Mutational analysis of a minibinder against a PDZ domain of human PDZ domain-containing protein 7

A valine on an exposed strand distinguishes this site on the PDZ domain of human PDZ domain-containing protein 7. Its backbone pairs with a strand of the 73-residue minibinder, while its side chain lines a hydrophobic groove beside a helix.

Target sequence: SVRVEKSPAGRLGFSVRGGSEHGLGIFVSKVEEGSSAERAGLCVGDKITEVNGLSLESTTMGSAVKVLTSSSRLHMMVRRMGR

Starting binder sequence: PPNYEVKFVEGKELDRIFAGKKAKPIVAFMGNDKYLVYKFPYSVSEEEFDKVYEEVKKDYPNGTPLRVYIDEQ

In silico complex, binder last:
């Protein structure tokens, strides 16, 4: 797995797709050029498996969004393609 | 007029918003389990979607605006 620490407060630098209601995990769909997410090594297609100690492996997109947007700091675990 | 709607919702409504089929929402946290949701037709161009996202970042610099893609698989 690849661990991605902390995006800046107020800016994530990436977008997401998926959700368990659609039969999917939570995946990175875009990474903003020049962002802290890019510098941390986050890549399009990465599966987000954990944020701040909470598993996103089987979450709805709504639950994932709450976790991603409501904290000032994010400590993320991701799984790179080819898992 | 713009091709999107803006809704102010509580966190419990997010699941309902995302449980639908195709959509490209932008979601910004407003505090106290409240969210601002920009809801676009699925067909919105990536250029227009990104343009509005940049405006949301300017309008809510302390929020965490997030683009979400709800696509068919």
């Amino acid at each position: 797995s690849v661990r991605v620490e902390k995006s800046p407060a107020g800016r994530l630098g990436f977008s997401v797709r998926g959700g368990s209601e659609h039969g999917l995990g939570i995946f990175v769909s875009k990474v903003e050029e020049g962002s802290s997410a890019e510098r941390a090594g986050l890549c399009v297609g990465d599966k987000i498996t954990e944020v701040n100690g909470l598993s996103l492996e089987s979450t709805t997109m709504g639950s994932a969004v709450k976790v991603l947007t409501s904290s000032s700091r994010l400590h993320m675990m991701v799984r790179r393609m080819g898992r | 007029p713009p091709n999107y709607e803006v809704k102010f919702v509580e966190g419990k409504e997010l699941d309902r918003i995302f449980a639908g089929k195709k959509a490209k929402p932008i979601v910004a946290f407003m505090g106290n389990d409240k969210y601002l949701v920009y809801k676009f037709p699925y067909s919105v161009s990536e250029e227009e979607f990104d343009k509005v996202y940049e405006e949301v970042k300017k309008d809510y610099p302390n929020g965490t605006p997030l683009r979400v893609y709800i696509d068919e698989q």

All structures and effects described here come from computational prediction, with no binding measurements. Each step mutates the parent, the best binder so far, which stays in place unless a variant improves on it.

1. G11Y, R67V and Q73F together sharply decrease predicted affinity. In the parent, the G11 backbone hydrogen-bonds to target K66, R67 forms a salt bridge with target E32, and Q73 rests on target L24. The variant has no reliable pose, so the loss cannot be traced to any one contact.

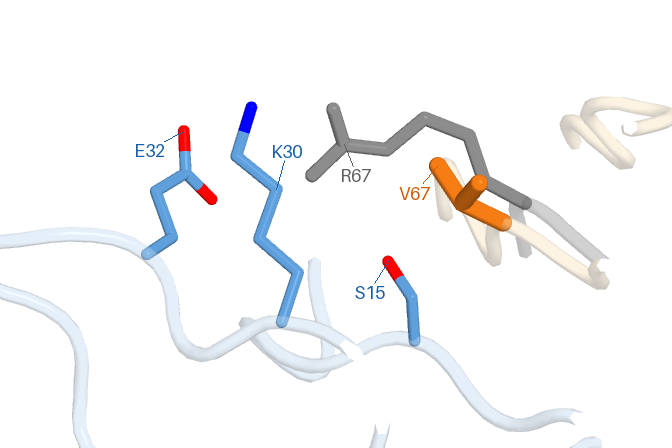
R67V is shown with the old side chain in gray, the new one in orange, and target S15, K30 and E32 in blue. In every panel, a dashed line is a polar contact in that particular model; the description keeps to bonds found in a majority of the models.

2. F29N, G63A and Y69E leave predicted binding about the same. E69 keeps the backbone pairing with target V16 but loses the tyrosine's contacts with target R17, S29 and K30. N29 adds hydrogen bonds to target T69, which may compensate, while A63 only grazes target G10. The parent is retained.

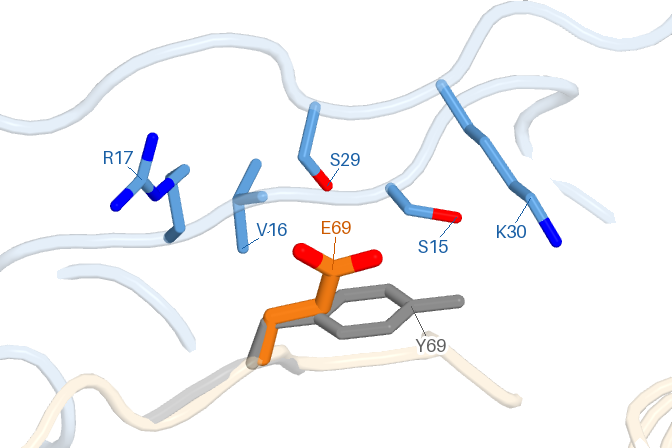
Y69E is shown with target S15, V16, R17, S29 and K30.

3. K57S with R67K is predicted to improve binding, and both are carried forward. Each original residue pairs with target E32 but also sits near a like charge, target R11 for K57 and target K30 for R67. Now S57 lies against target R11, K67 meets target S15, and binder E54 gains a salt bridge to target R11. Reduced repulsion plausibly outweighs the lost bridges.

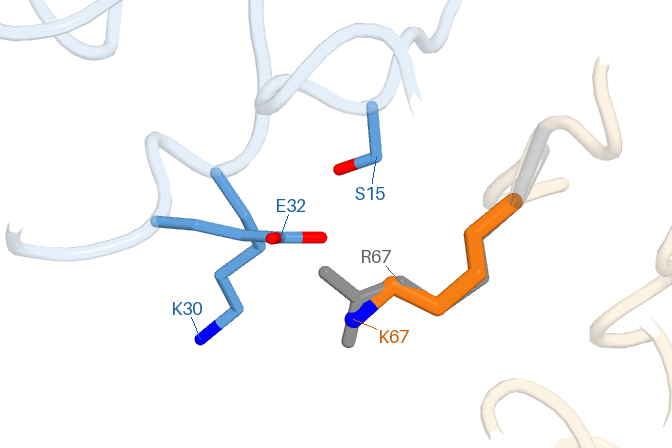
R67K is shown with target S15, K30 and E32.

4. With P65V and E72A, predicted affinity is essentially unchanged, and neither is kept. V65, in the pairing strand, adds backbone hydrogen bonds to target G10 and L12, whereas A72 gives up a salt bridge to target R17 and binder T64 loses its packing. These changes may cancel.

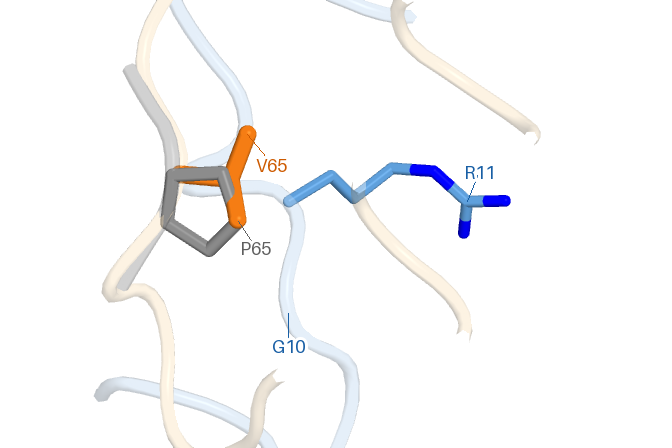
P65V is shown with target G10 and R11.

5. The variant with K12S, F29N and E72A comes out far behind in the prediction and cannot be placed reliably. In the parent, E72 pairs with target R17, while K12 and F29 only brush the target helix. F29N and E72A each appeared in a neutral step, so K12S or the combination may be responsible.

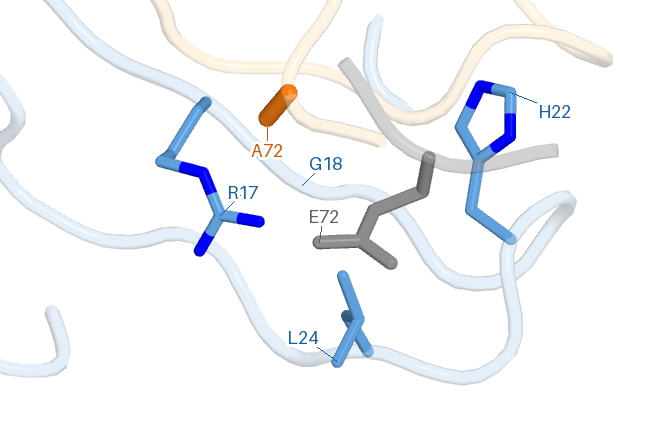
E72A is overlaid on the parent's pose beside target R17, G18, H22 and L24.

6. F18S, E46K and K67L are predicted to impair binding severely, leaving no dependable pose. Serine cannot reproduce the F18 ring's coverage of target M61, G62 and V65, and K46 would bring a like charge toward target K30. Either could contribute, as could replacing the lysine beside target S15.

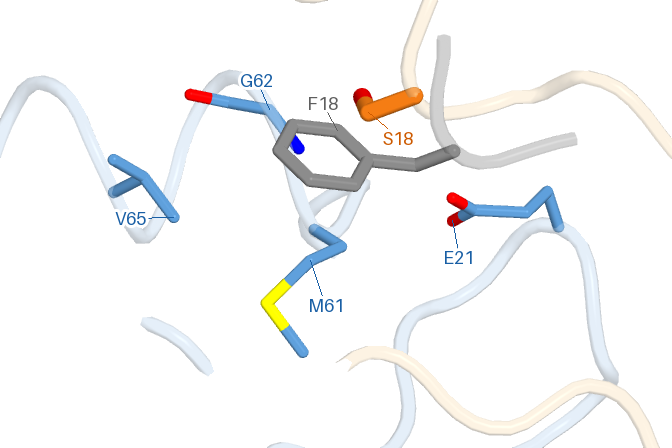
F18S is shown with target E21, M61, G62 and V65.

7. Predicted affinity increases with S57V, G63A and E72A, giving a new parent. V57, in the second helix, still contacts target R11, and A63 lies at the fringe of target A9 and G10. A72 exchanges the bridge to target R17 for packing against target H22. Better nonpolar contact may help, but no mutation is isolated.

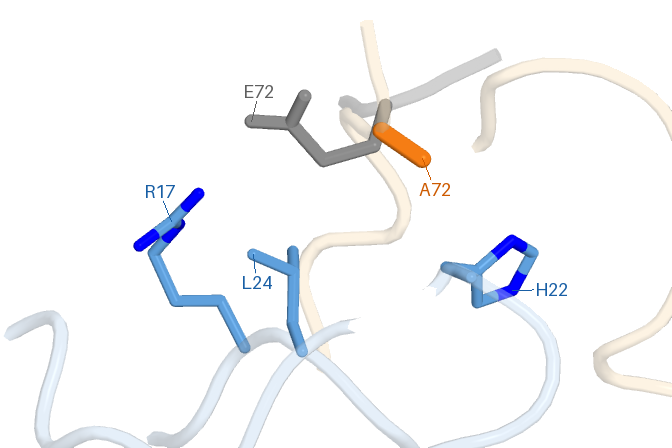
E72A is shown with target R17, H22 and L24.

8. F29Q alone decreases predicted affinity. From the second strand, the phenyl ring lies against target T69 and S70, which glutamine scarcely reaches. Contact with this end of the target helix appears useful, and the asparagine in step 2 may have supplied it through hydrogen bonds.

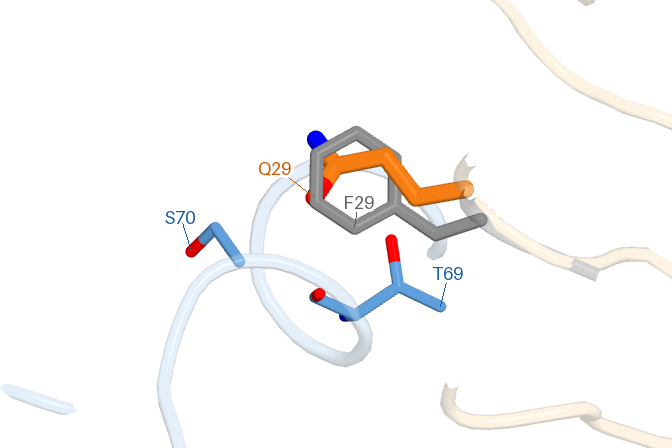
F29Q is shown with target T69 and S70.

9. The K67W, Y69D and I70T variant is expected to be a much weaker binder. Backbone pairing with target V16 survives, and W67 reaches target S15 and K30. However, D69 loses the ring's packing against target S15, S29 and K30, and T70 makes no stable contact. Strand pairing alone seems insufficient.

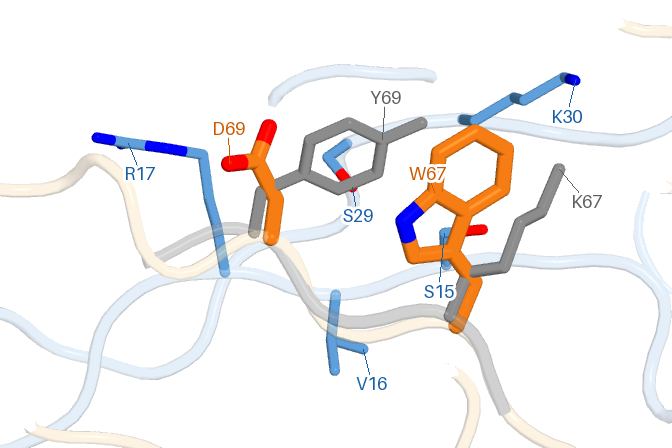
Y69D and K67W are shown with target S15, V16, R17, S29 and K30.

10. L66Y causes a large decrease in predicted affinity. Leucine fills the groove among target V16, V65, L68 and T69, whereas tyrosine retains only the last of these contacts. The rigid, hydroxyl-bearing ring is probably too large for the pocket.

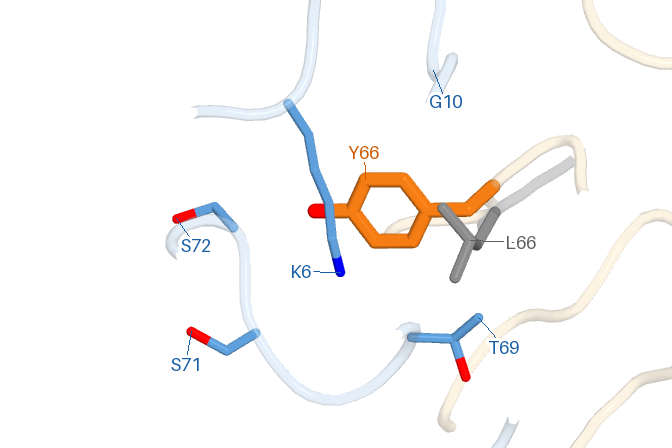
L66Y is shown with the parent overlaid on the new pose, near target K6, G10, T69, S71 and S72.

11. D15L, E54V and Q73R put the design far behind in the prediction, with its placement uncertain. They remove the groups that let D15 hydrogen-bond to target T60 and E54 pair with target R11, while Q73 only skims target H22. The polar losses are a plausible cause.

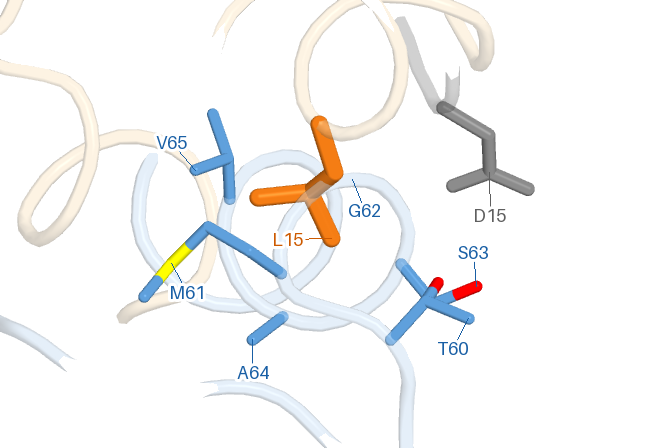
D15L is overlaid on the parent's pose beside target T60 through V65.

12. Y35F, V44T and I70P are predicted to impair binding greatly. F35 contacts target K66, P70 engages target H22, and position 44 stays off the interface. Binder D71 loses its bridge to target R17, and binder Y69 shifts from target K30 toward target R17. Proline may distort the pairing strand, although its effect is not isolated.

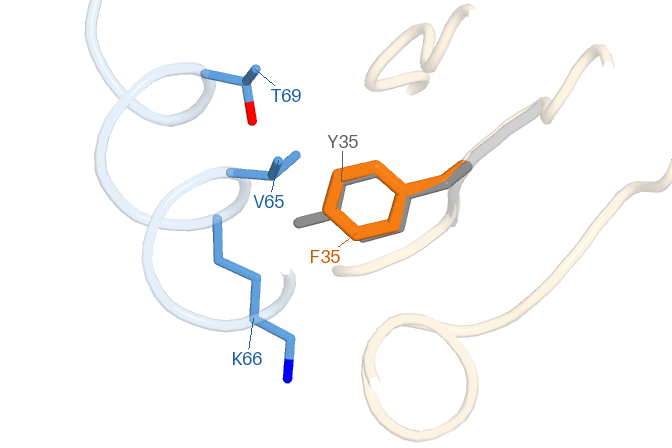
Y35F is shown with target V65, K66 and T69.

13. Predicted affinity decreases steeply with E46M and P65E, and no trustworthy pose emerges. Methionine cannot keep the E46 salt bridge to target K30, and glutamate replaces a rigid proline near target G10. Their contributions cannot be separated.

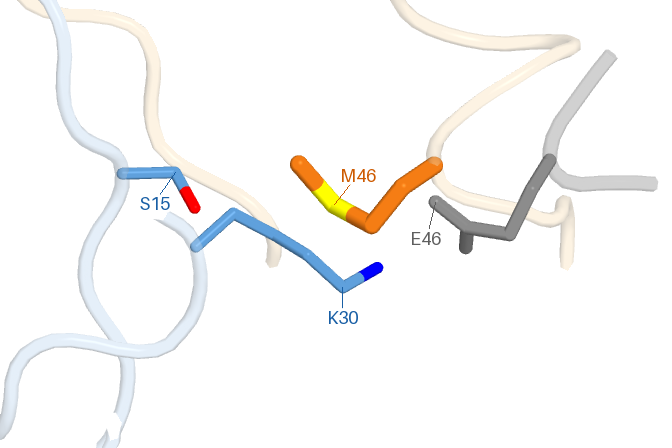
E46M is overlaid on the parent's pose beside target S15 and K30.

14. D15F, V27P and P65T are expected to give a far weaker binder, and its pose is unresolved. In the parent, D15 hydrogen-bonds to target T60, V27 contacts target V65, and P65 grazes target G10. Losing the hydrogen bond or disrupting the second strand with proline could explain the result.

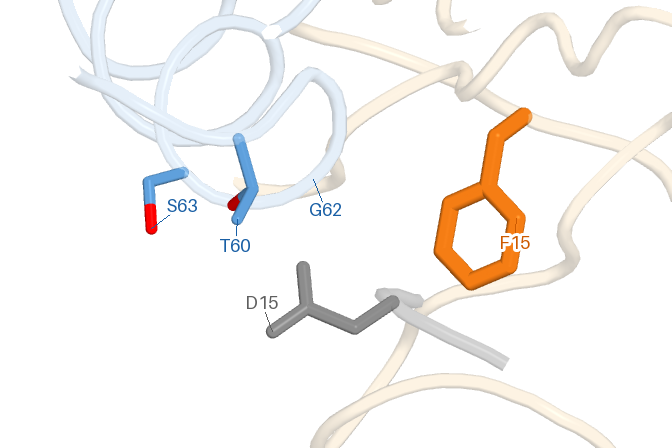
D15F is overlaid on the parent's pose beside target T60, G62 and S63.

15. I70E by itself is predicted to impair binding severely. Both side chains touch target H22 only lightly, but binder F18 and A72 lose their contacts with that histidine. A carboxylate may be poorly accommodated near target M61 and E21, unsettling this end of the interface.

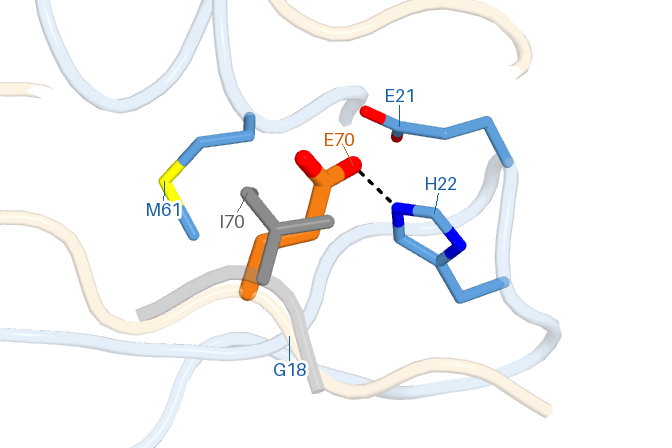
I70E is shown with target G18, E21, H22 and M61.

16. F18W comes out level in the prediction and is not adopted. Tryptophan keeps contact with target M61 but loses target H22, G62 and V65. Along the same binder helix, L14 gains target V65 and D15 hydrogen-bonds to target G62, which may make up the difference.

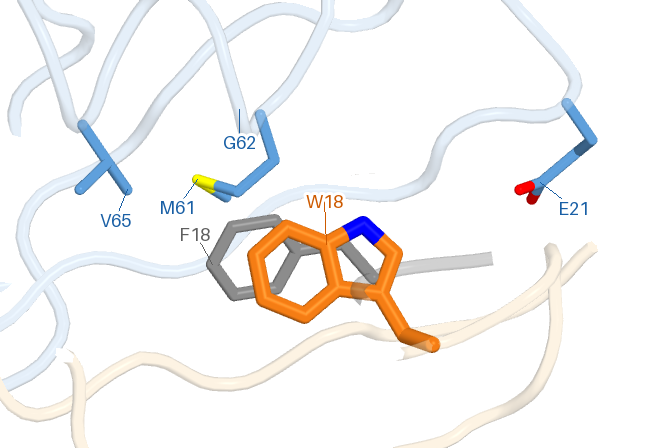
F18W is shown with target E21, M61, G62 and V65.

17. With Y35Q, predicted affinity decreases markedly. The tyrosine only skirts target V65, K66 and T69, and glutamine only target K66, so direct contacts explain little. Binder G11, F29 and V57 also lose contacts, suggesting that this third-strand ring helps support the binder's fold or seating.

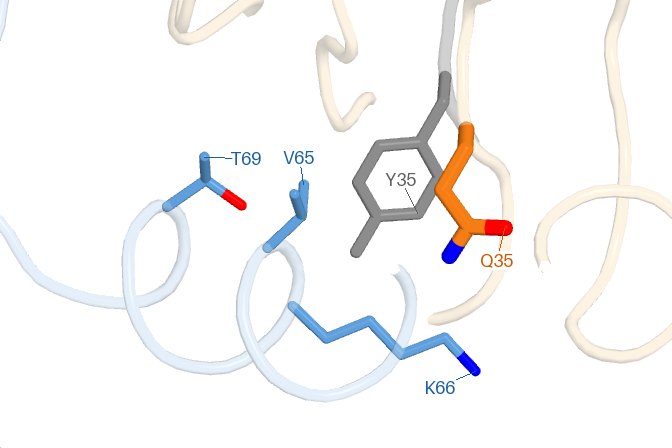
Y35Q is shown with target V65, K66 and T69.

18. P25N comes out ahead in the prediction and joins the parent. Neither residue at this second-strand position makes stable contact with the target. Elsewhere, binder L14 gains target V65 and binder K67 regains target S15, while other contacts lapse. The benefit is presumably indirect, and the contacts do not explain it.

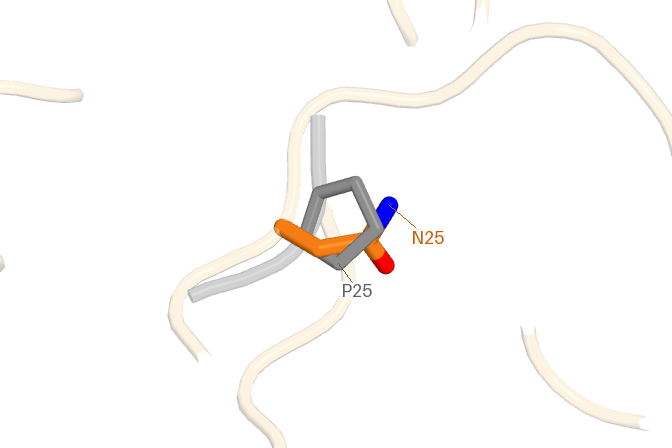
P25N is shown with no target residue close enough to draw.

19. L66T with K67L decreases predicted affinity. T66 touches target L12 in place of target V16, L68 and T69, whereas L67 preserves the lysine's contacts with target S15 and V16. An underfilled groove is the likelier cause, though the mutations are not tested separately.

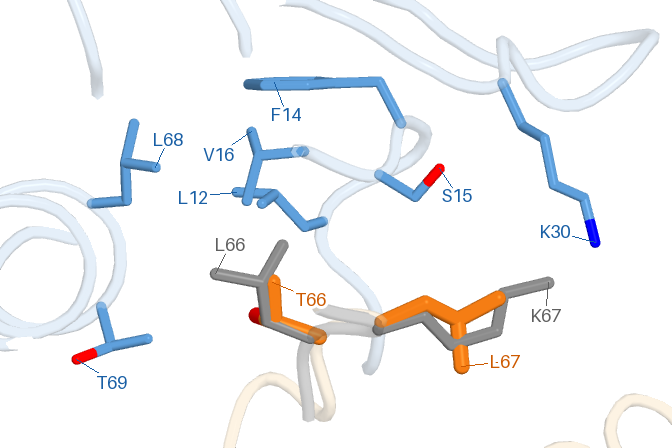
L66T and K67L are shown with target L12, F14, S15, V16, K30, L68 and T69.

The best design is that of step 18, which carries P25N, K57V, G63A, R67K and E72A and is expected to be a much stronger binder than the starting design.

Final binder sequence: PPNYEVKFVEGKELDRIFAGKKAKNIVAFMGNDKYLVYKFPYSVSEEEFDKVYEEVVKDYPNATPLKVYIDAQ

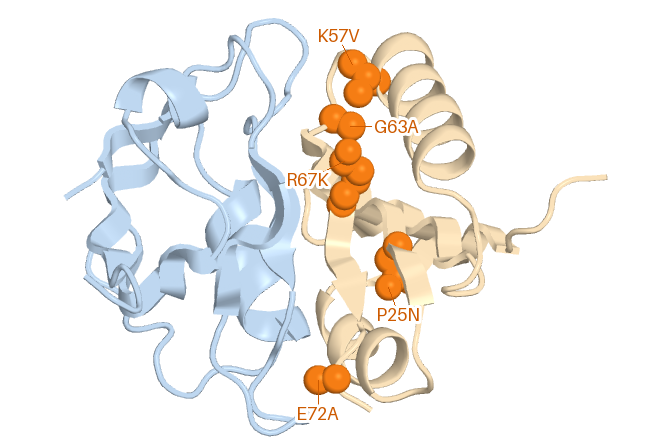
The final complex is shown with the target in pale blue, the binder in pale orange, and side chains that differ from the start as orange spheres.

The predictions favor a binder strand that pairs with target V16 through positions 67 and 69 and places leucine at 66 in the groove. Nonpolar V68 and I70 extend this contact toward target M61 and H22. Against the target helix, they favor aromatic residues at binder positions 18 and 35, alongside hydrophobic L14 and V27, and a side chain at 29 that engages target T69.

At the rim, the favored design matches binder E46, E54 and D71 to target K30, R11 and R17, respectively, and binder D15 to target T60. It also has an uncharged residue at 57 and lysine at 67, although support for these rim choices comes only from combined mutations or modelled contacts. The predictions disfavor a bulky ring or probably a small polar residue at 66, a negative charge at 70, and glutamine at 29 or 35. More tentatively, they argue against new prolines in the strands and against removing the acidic rim.